Engineer: The target is a DNA methyltransferase from Gammaproteobacteria: PPYLVGFRDRSGRTIAGDVNDDWLQPASNEMYRVLKKDALMVSFYGWNRIDRFMAAWKRAGFSVVGHLVFTKNYTSKAAYVGYRHECAYILAKGRARLPQNPLPDVLG

The starting minibinder is: MSINTRMGIRFLREWAKKNPNSTIGIVVLRPVSSDTFIVLKIVDGKIEIWRLDPEGSEKIDEVDV

Structure prediction before any mutation:
Amino acid sequence: PPYLVGFRDRSGRTIAGDVNDDWLQPASNEMYRVLKKDALMVSFYGWNRIDRFMAAWKRAGFSVVGHLVFTKNYTSKAAYVGYRHECAYILAKGRARLPQNPLPDVLG
Amino acid sequence: MSINTRMGIRFLREWAKKNPNSTIGIVVLRPVSSDTFIVLKIVDGKIEIWRLDPEGSEKIDEVDV
Repeated sequence: PPYLVGFRDRSGRTIAGDVNDDWLQPASNEMYRVLKKDALMVSFYGWNRIDRFMAAWKRAGFSVVGHLVFTKNYTSKAAYVGYRHECAYILAKGRARLPQNPLPDVLG
Repeated sequence: MSINTRMGIRFLREWAKKNPNSTIGIVVLRPVSSDTFIVLKIVDGKIEIWRLDPEGSEKIDEVDV
């Protein structure tokens, strides 16, 4: 399918040896290109690398228009705290219309 | 199917139910591996599940909205 065709050609031979940081910007650019004008994209992200995700999204052309929390009824990992959610940003290409019936920003 | 994919599908279904005239595009899921994203999109009443990596993209499944 034509959707996302050509990602390989943009990245060259360094992709296989590089981690997410090098791929994040090309991937964000392609997501922006293929999204319909005036539409929304919801994207999960690595909370400890939000600076990298945010930079990639803004450089690709997205605007940041919201944030979502998806709660869990279990602890998915325990470290300094027990992690009991996932989160995502709502991004827009162009001027997406406000929904008639917005979902709550905390979803369980 | 991963828990994050299930969360994305649930979100798209709820969005579509409450906002049938609203356009929502791609739901991008945080990759399990360092070089792969899972992308969900609504096409003609289906949620298509795509894998996106540096070598290209591939539709790997679909479910009803």

Analyst: All structures and binding effects here are model predictions, so experiments might show something different.

Engineer: What does asparagine in place of the binder's Asp35 do?

Analyst: Predicted binding is about the same, so the starting design remains the current lead. Asn35, in a loop, settles against target Trp23 and hydrogen-bonds to it through its own backbone, whereas aspartate only grazes it. Elsewhere, binder Arg10 loses a hydrogen bond.

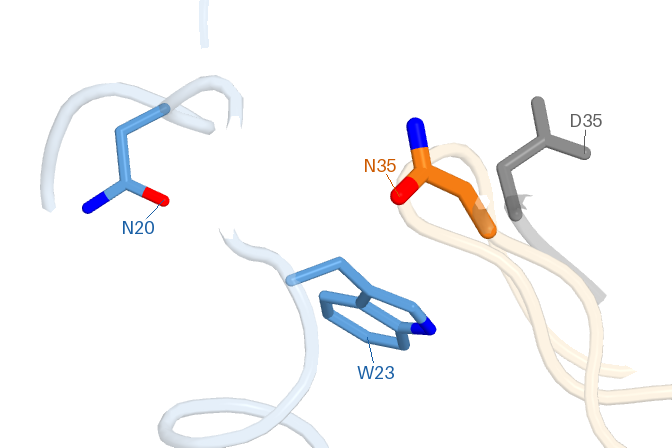
Asparagine (orange) in place of Asp35 (gray), with target Asn20 and Trp23 in blue. Only one of the repeated predictions is pictured each time, with dashes for its possible hydrogen bonds; the text goes by what most predictions agree on, which may be fewer bonds.

Engineer: And proline in place of Phe11, with tyrosine in place of Arg30?

Analyst: This mutant is predicted to impair binding severely. Phe11 reaches from the helix into a hydrophobic patch of target Val42, Leu68, Phe70, Leu103 and Leu107. Proline keeps only Phe70 and Leu107 and may distort the helix. Tyr30 trades target Tyr45 and Gly46 for Phe44, and the binder shifts; either edit could contribute.

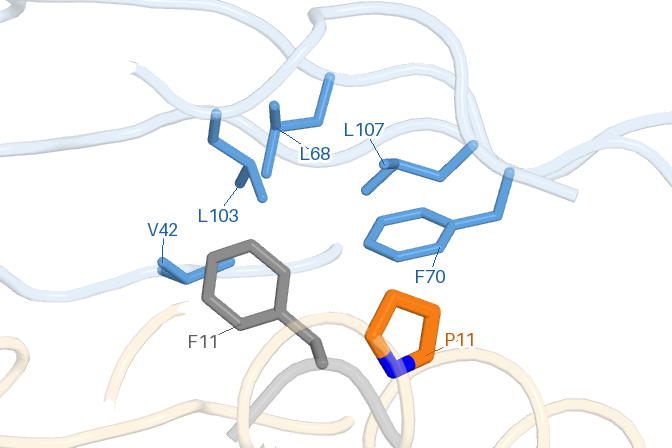
Proline in place of Phe11, with target Val42, Leu68, Phe70, Leu103 and Leu107.

Engineer: What about serine in place of Phe11 and tyrosine in place of Ile26?

Analyst: Together they are expected to reduce affinity. Small, polar serine retains only target Phe70. Tyr26, on the first strand, adds contacts with target Met31, Val34 and Met41, apparently too little to compensate.

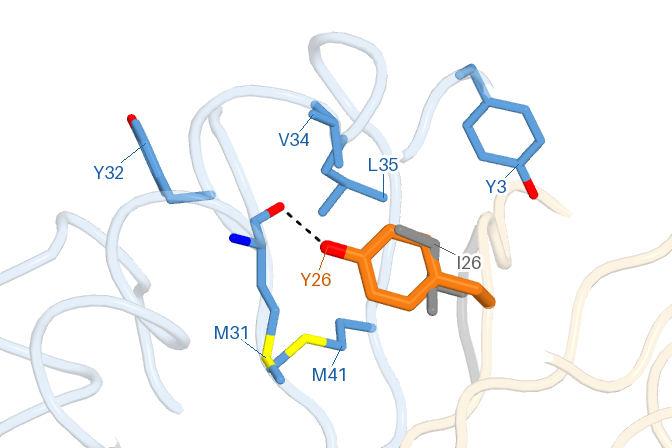
Tyrosine in place of Ile26, with target Met31, Val34, Leu35 and Met41.

Engineer: Leucine in place of Pro54?

Analyst: Expected affinity hardly moves. Either nonpolar side chain rests against target Trp23 from this loop.

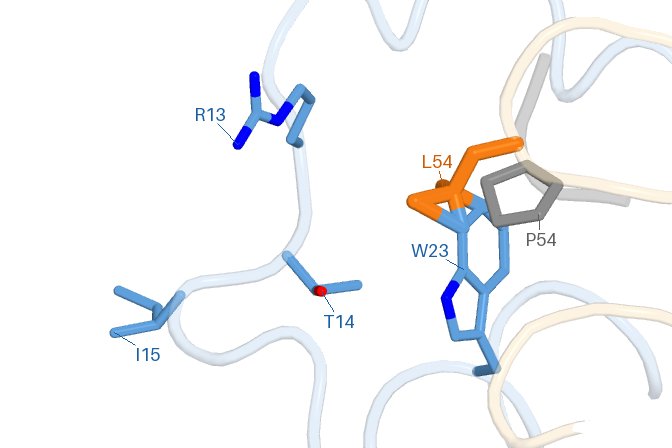
Leucine in place of Pro54, with target Arg13, Thr14, Ile15 and Trp23.

Engineer: How about valine in place of Met7 and phenylalanine in place of Val28?

Analyst: Binding is predicted to hold steady. On the helix, the shorter Val7 keeps target Phe70 but loses Lys72 and Glu86. Phe28 gives up target Met41 yet preserves the backbone hydrogen bonds to Val42 and Phe44, which may matter more.

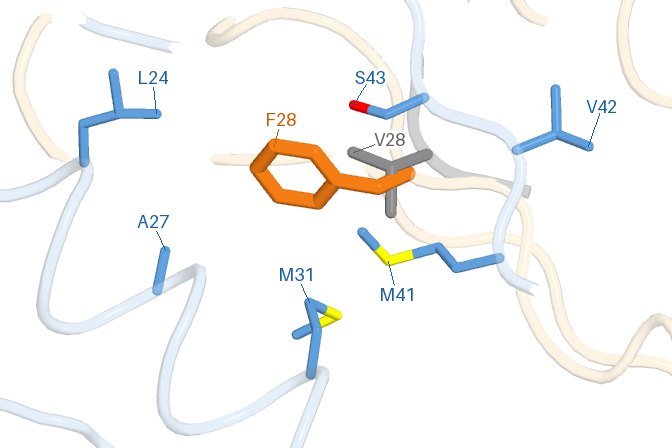
Phenylalanine in place of Val28, with target Met31, Met41, Val42 and Ser43.

Engineer: Aspartate in place of Met7, glycine in place of Ile26 and tyrosine in place of Ser34?

Analyst: No real change in affinity is expected. The binder shifts, Asp7 makes no lasting contact, and Gly26 loses target Leu35. Tyr34 reaches from its loop to target Arg13, Thr14, Ile15 and Asn20, where serine makes little contact, so gains may offset losses.

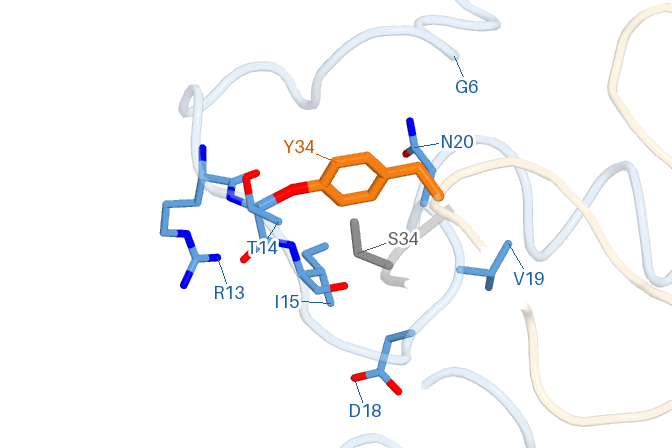
Tyrosine in place of Ser34, with target Arg13, Thr14, Ile15 and Asn20.

Engineer: What does histidine in place of Met7 do alone?

Analyst: It leaves predicted binding much as it is. Histidine gives up methionine's contacts with target Phe70, Lys72 and Glu86, suggesting that they contribute little.

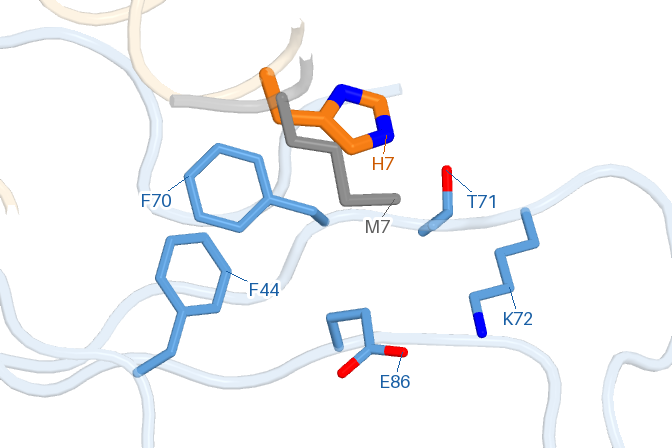
Histidine in place of Met7, with target Phe70, Lys72 and Glu86.

Engineer: And methionine in place of Ser22, with arginine in place of Val27?

Analyst: The pair is expected to reduce affinity sharply. Met22 gains loop contacts with target Arg97 and Pro99, but Arg27 loses valine's packing against target Val42, and binder Ile26 loses its backbone hydrogen bond there. A long, charged side chain on this nonpolar surface probably disrupts strand pairing, though no mutant isolates it.

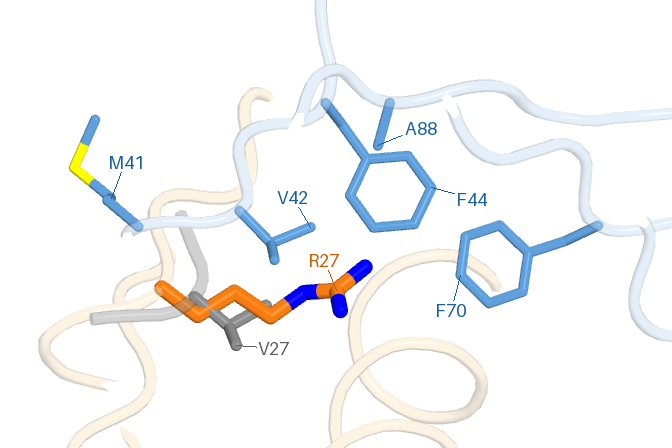
Arginine in place of Val27, with target Met41, Val42 and Phe44.

Engineer: Asparagine in place of Met7?

Analyst: Modelled affinity stays level. Asparagine touches only target Phe70, again suggesting that methionine's longer reach is dispensable.

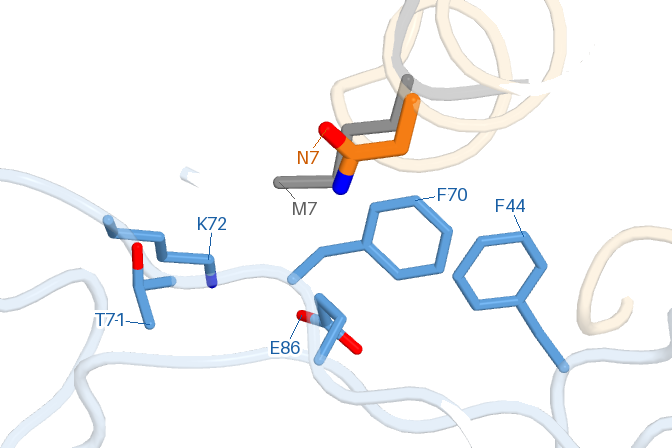
Asparagine in place of Met7, with target Phe70, Lys72 and Glu86.

Engineer: What about lysine in place of Phe11 and phenylalanine in place of Leu29?

Analyst: That is predicted to impair binding. Lys11 merely brushes target Phe70 and Thr71, and the binder shifts, while Phe29 keeps leucine's contact with target Phe44. Losing the aromatic ring from the hydrophobic patch is the likelier cause, although every Phe11 replacement comes with another edit.

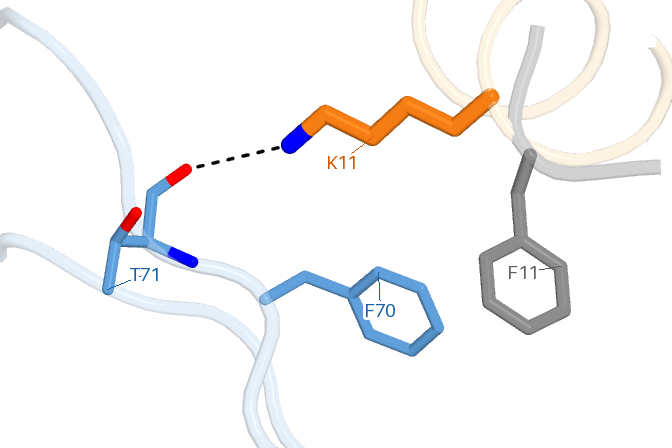
Lysine in place of Phe11, with target Phe70 and Thr71 and the old binder overlaid on the new pose.

Engineer: Valine in place of Trp50?

Analyst: This edit is predicted to improve binding, and the mutant becomes the current lead. Neither residue, on the third strand, holds a contact with the target, so direct contacts don't explain it. The effect may be indirect: binder Pro31 and Phe37 gain target Val19, and binder Ser34 pairs its backbone with target Asn20.

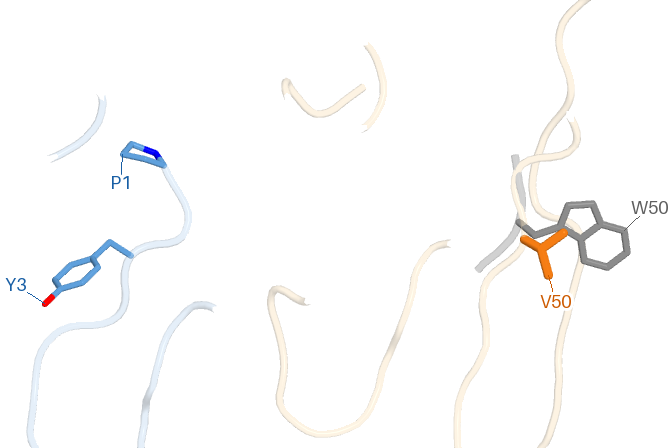
Valine in place of Trp50, with target Pro1 and Tyr3.

Engineer: On that lead, serine in place of Asn19 and threonine in place of Asp53?

Analyst: They are expected to enhance affinity, so both join Val50 in the current lead. Ser19 keeps a hydrogen bond to target Asn101 but loses the one to Gln100, while nearby binder Asn21 gains bonds to the backbone of target Leu98 and Gln100. Thr53, on the third strand, only skims the target, like aspartate. The loop's new bonds may help, but the edits can't be separated.

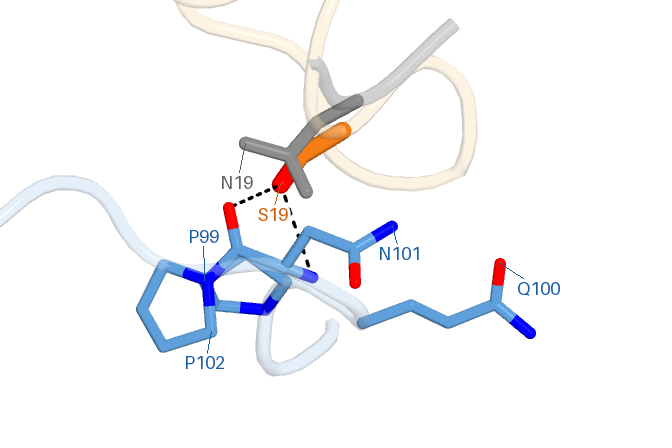
Serine in place of Asn19, with target Pro99, Gln100 and Asn101.

Engineer: Then asparagine in place of Ser19, proline in place of Gly25 and valine in place of Arg30?

Analyst: The combination is predicted to improve binding and becomes the current lead. Pro25 keeps glycine's backbone bond to target Leu40 and adds packing against Lys36 and Ala39. Val30 lies against target Phe44, which arginine only grazes, and the restored Asn19 contacts target Asn101. The first strand slides by a residue, so binder Leu29 inherits Val28's contacts. Better nonpolar fit may explain the gain, but no single edit can be credited.

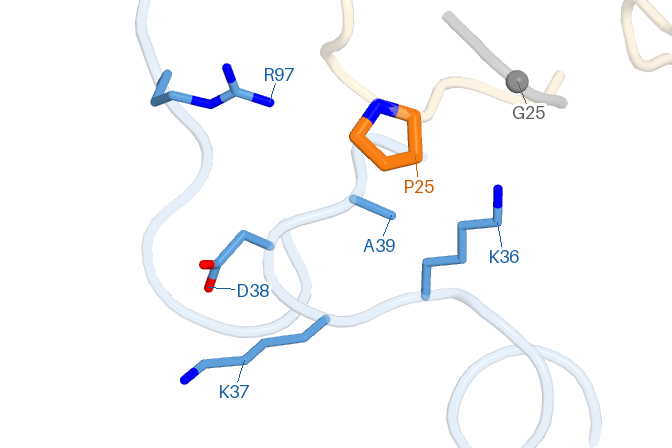
Proline in place of Gly25, with target Lys36, Ala39 and Arg97 and the old binder overlaid on the new pose.

Engineer: Methionine in place of Arg10, aspartate in place of Thr23 and tyrosine in place of Leu29?

Analyst: Predicted affinity is similar, so the current lead stays. Met10 adds helix packing against target Phe70, Leu107 and Gly108, and Asp23 swaps threonine's hydrogen bonds to target Arg97 for a salt bridge. Tyr29 matches leucine's contacts. The added packing brings no evident net benefit.

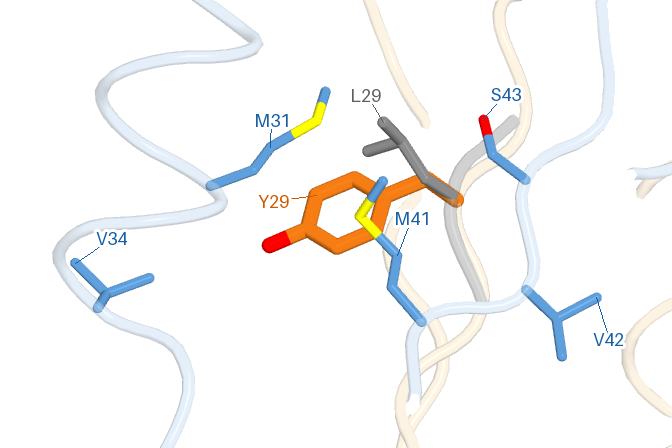
Tyrosine in place of Leu29, with target Met31, Met41 and Ser43.

Engineer: Aspartate in place of Glu14, with valine in place of Pro31?

Analyst: Binding is expected to stay about level, and neither is kept. The shorter acid still reaches target Leu103 from the helix, while Val31 retains target Phe53 but loses Phe44.

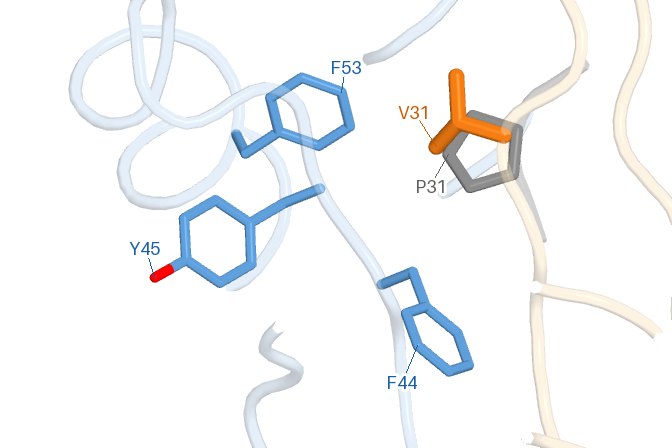
Valine in place of Pro31, with target Phe44, Tyr45 and Phe53.

Engineer: And aspartate in place of Arg10, with isoleucine in place of Leu29?

Analyst: They make little difference to predicted binding and are not carried forward. Arg10 has little contact to lose, and isoleucine preserves leucine's packing against target Met31, Met41 and Ser43, along with the backbone pairing.

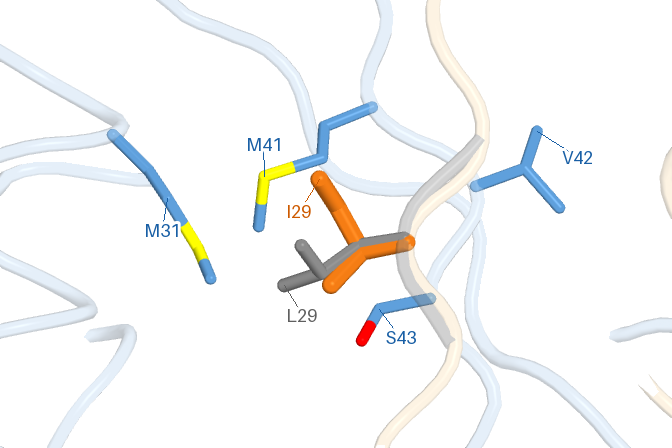
Isoleucine in place of Leu29, with target Met31, Met41, Val42 and Ser43.

Engineer: Which design is best overall?

Analyst: The one carrying Pro25, Val30, Val50 and Thr53, which together are predicted to improve binding greatly over the start: MSINTRMGIRFLREWAKKNPNSTIPIVVLVPVSSDTFIVLKIVDGKIEIVRLTPEGSEKIDEVDV

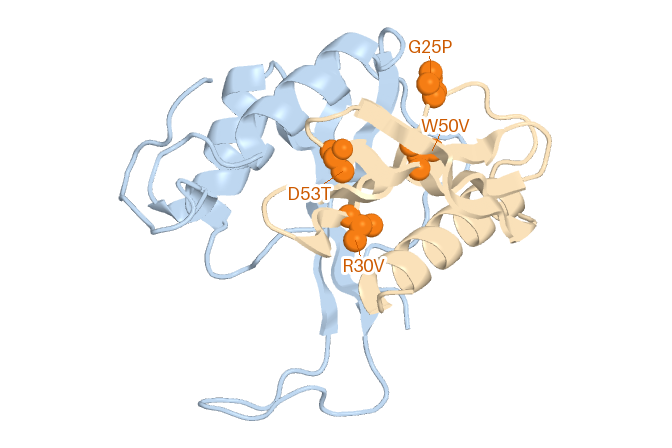
The final complex, with the target pale blue, the binder pale orange and side chains that differ from the start as orange spheres.

Engineer: So what does this target want from a binder?

Analyst: The predictions favor a strand that pairs its backbone with target Leu40, Val42 and Phe44, with mostly nonpolar side chains from binder Pro25 through Pro31. Position 29 accepts leucine, isoleucine or tyrosine. They also favor phenylalanine at helix position 11 against the patch around target Phe70, a loop that hydrogen-bonds to the backbone near target Asn101, and nonpolar residues such as binder Phe37 beside target Trp23. Valine is preferred to tryptophan at binder position 50, while positions 7 and 10 are tolerant. Judging from mutants with paired edits, avoid proline or polar residues at position 11, and arginine where the strand faces target Val42.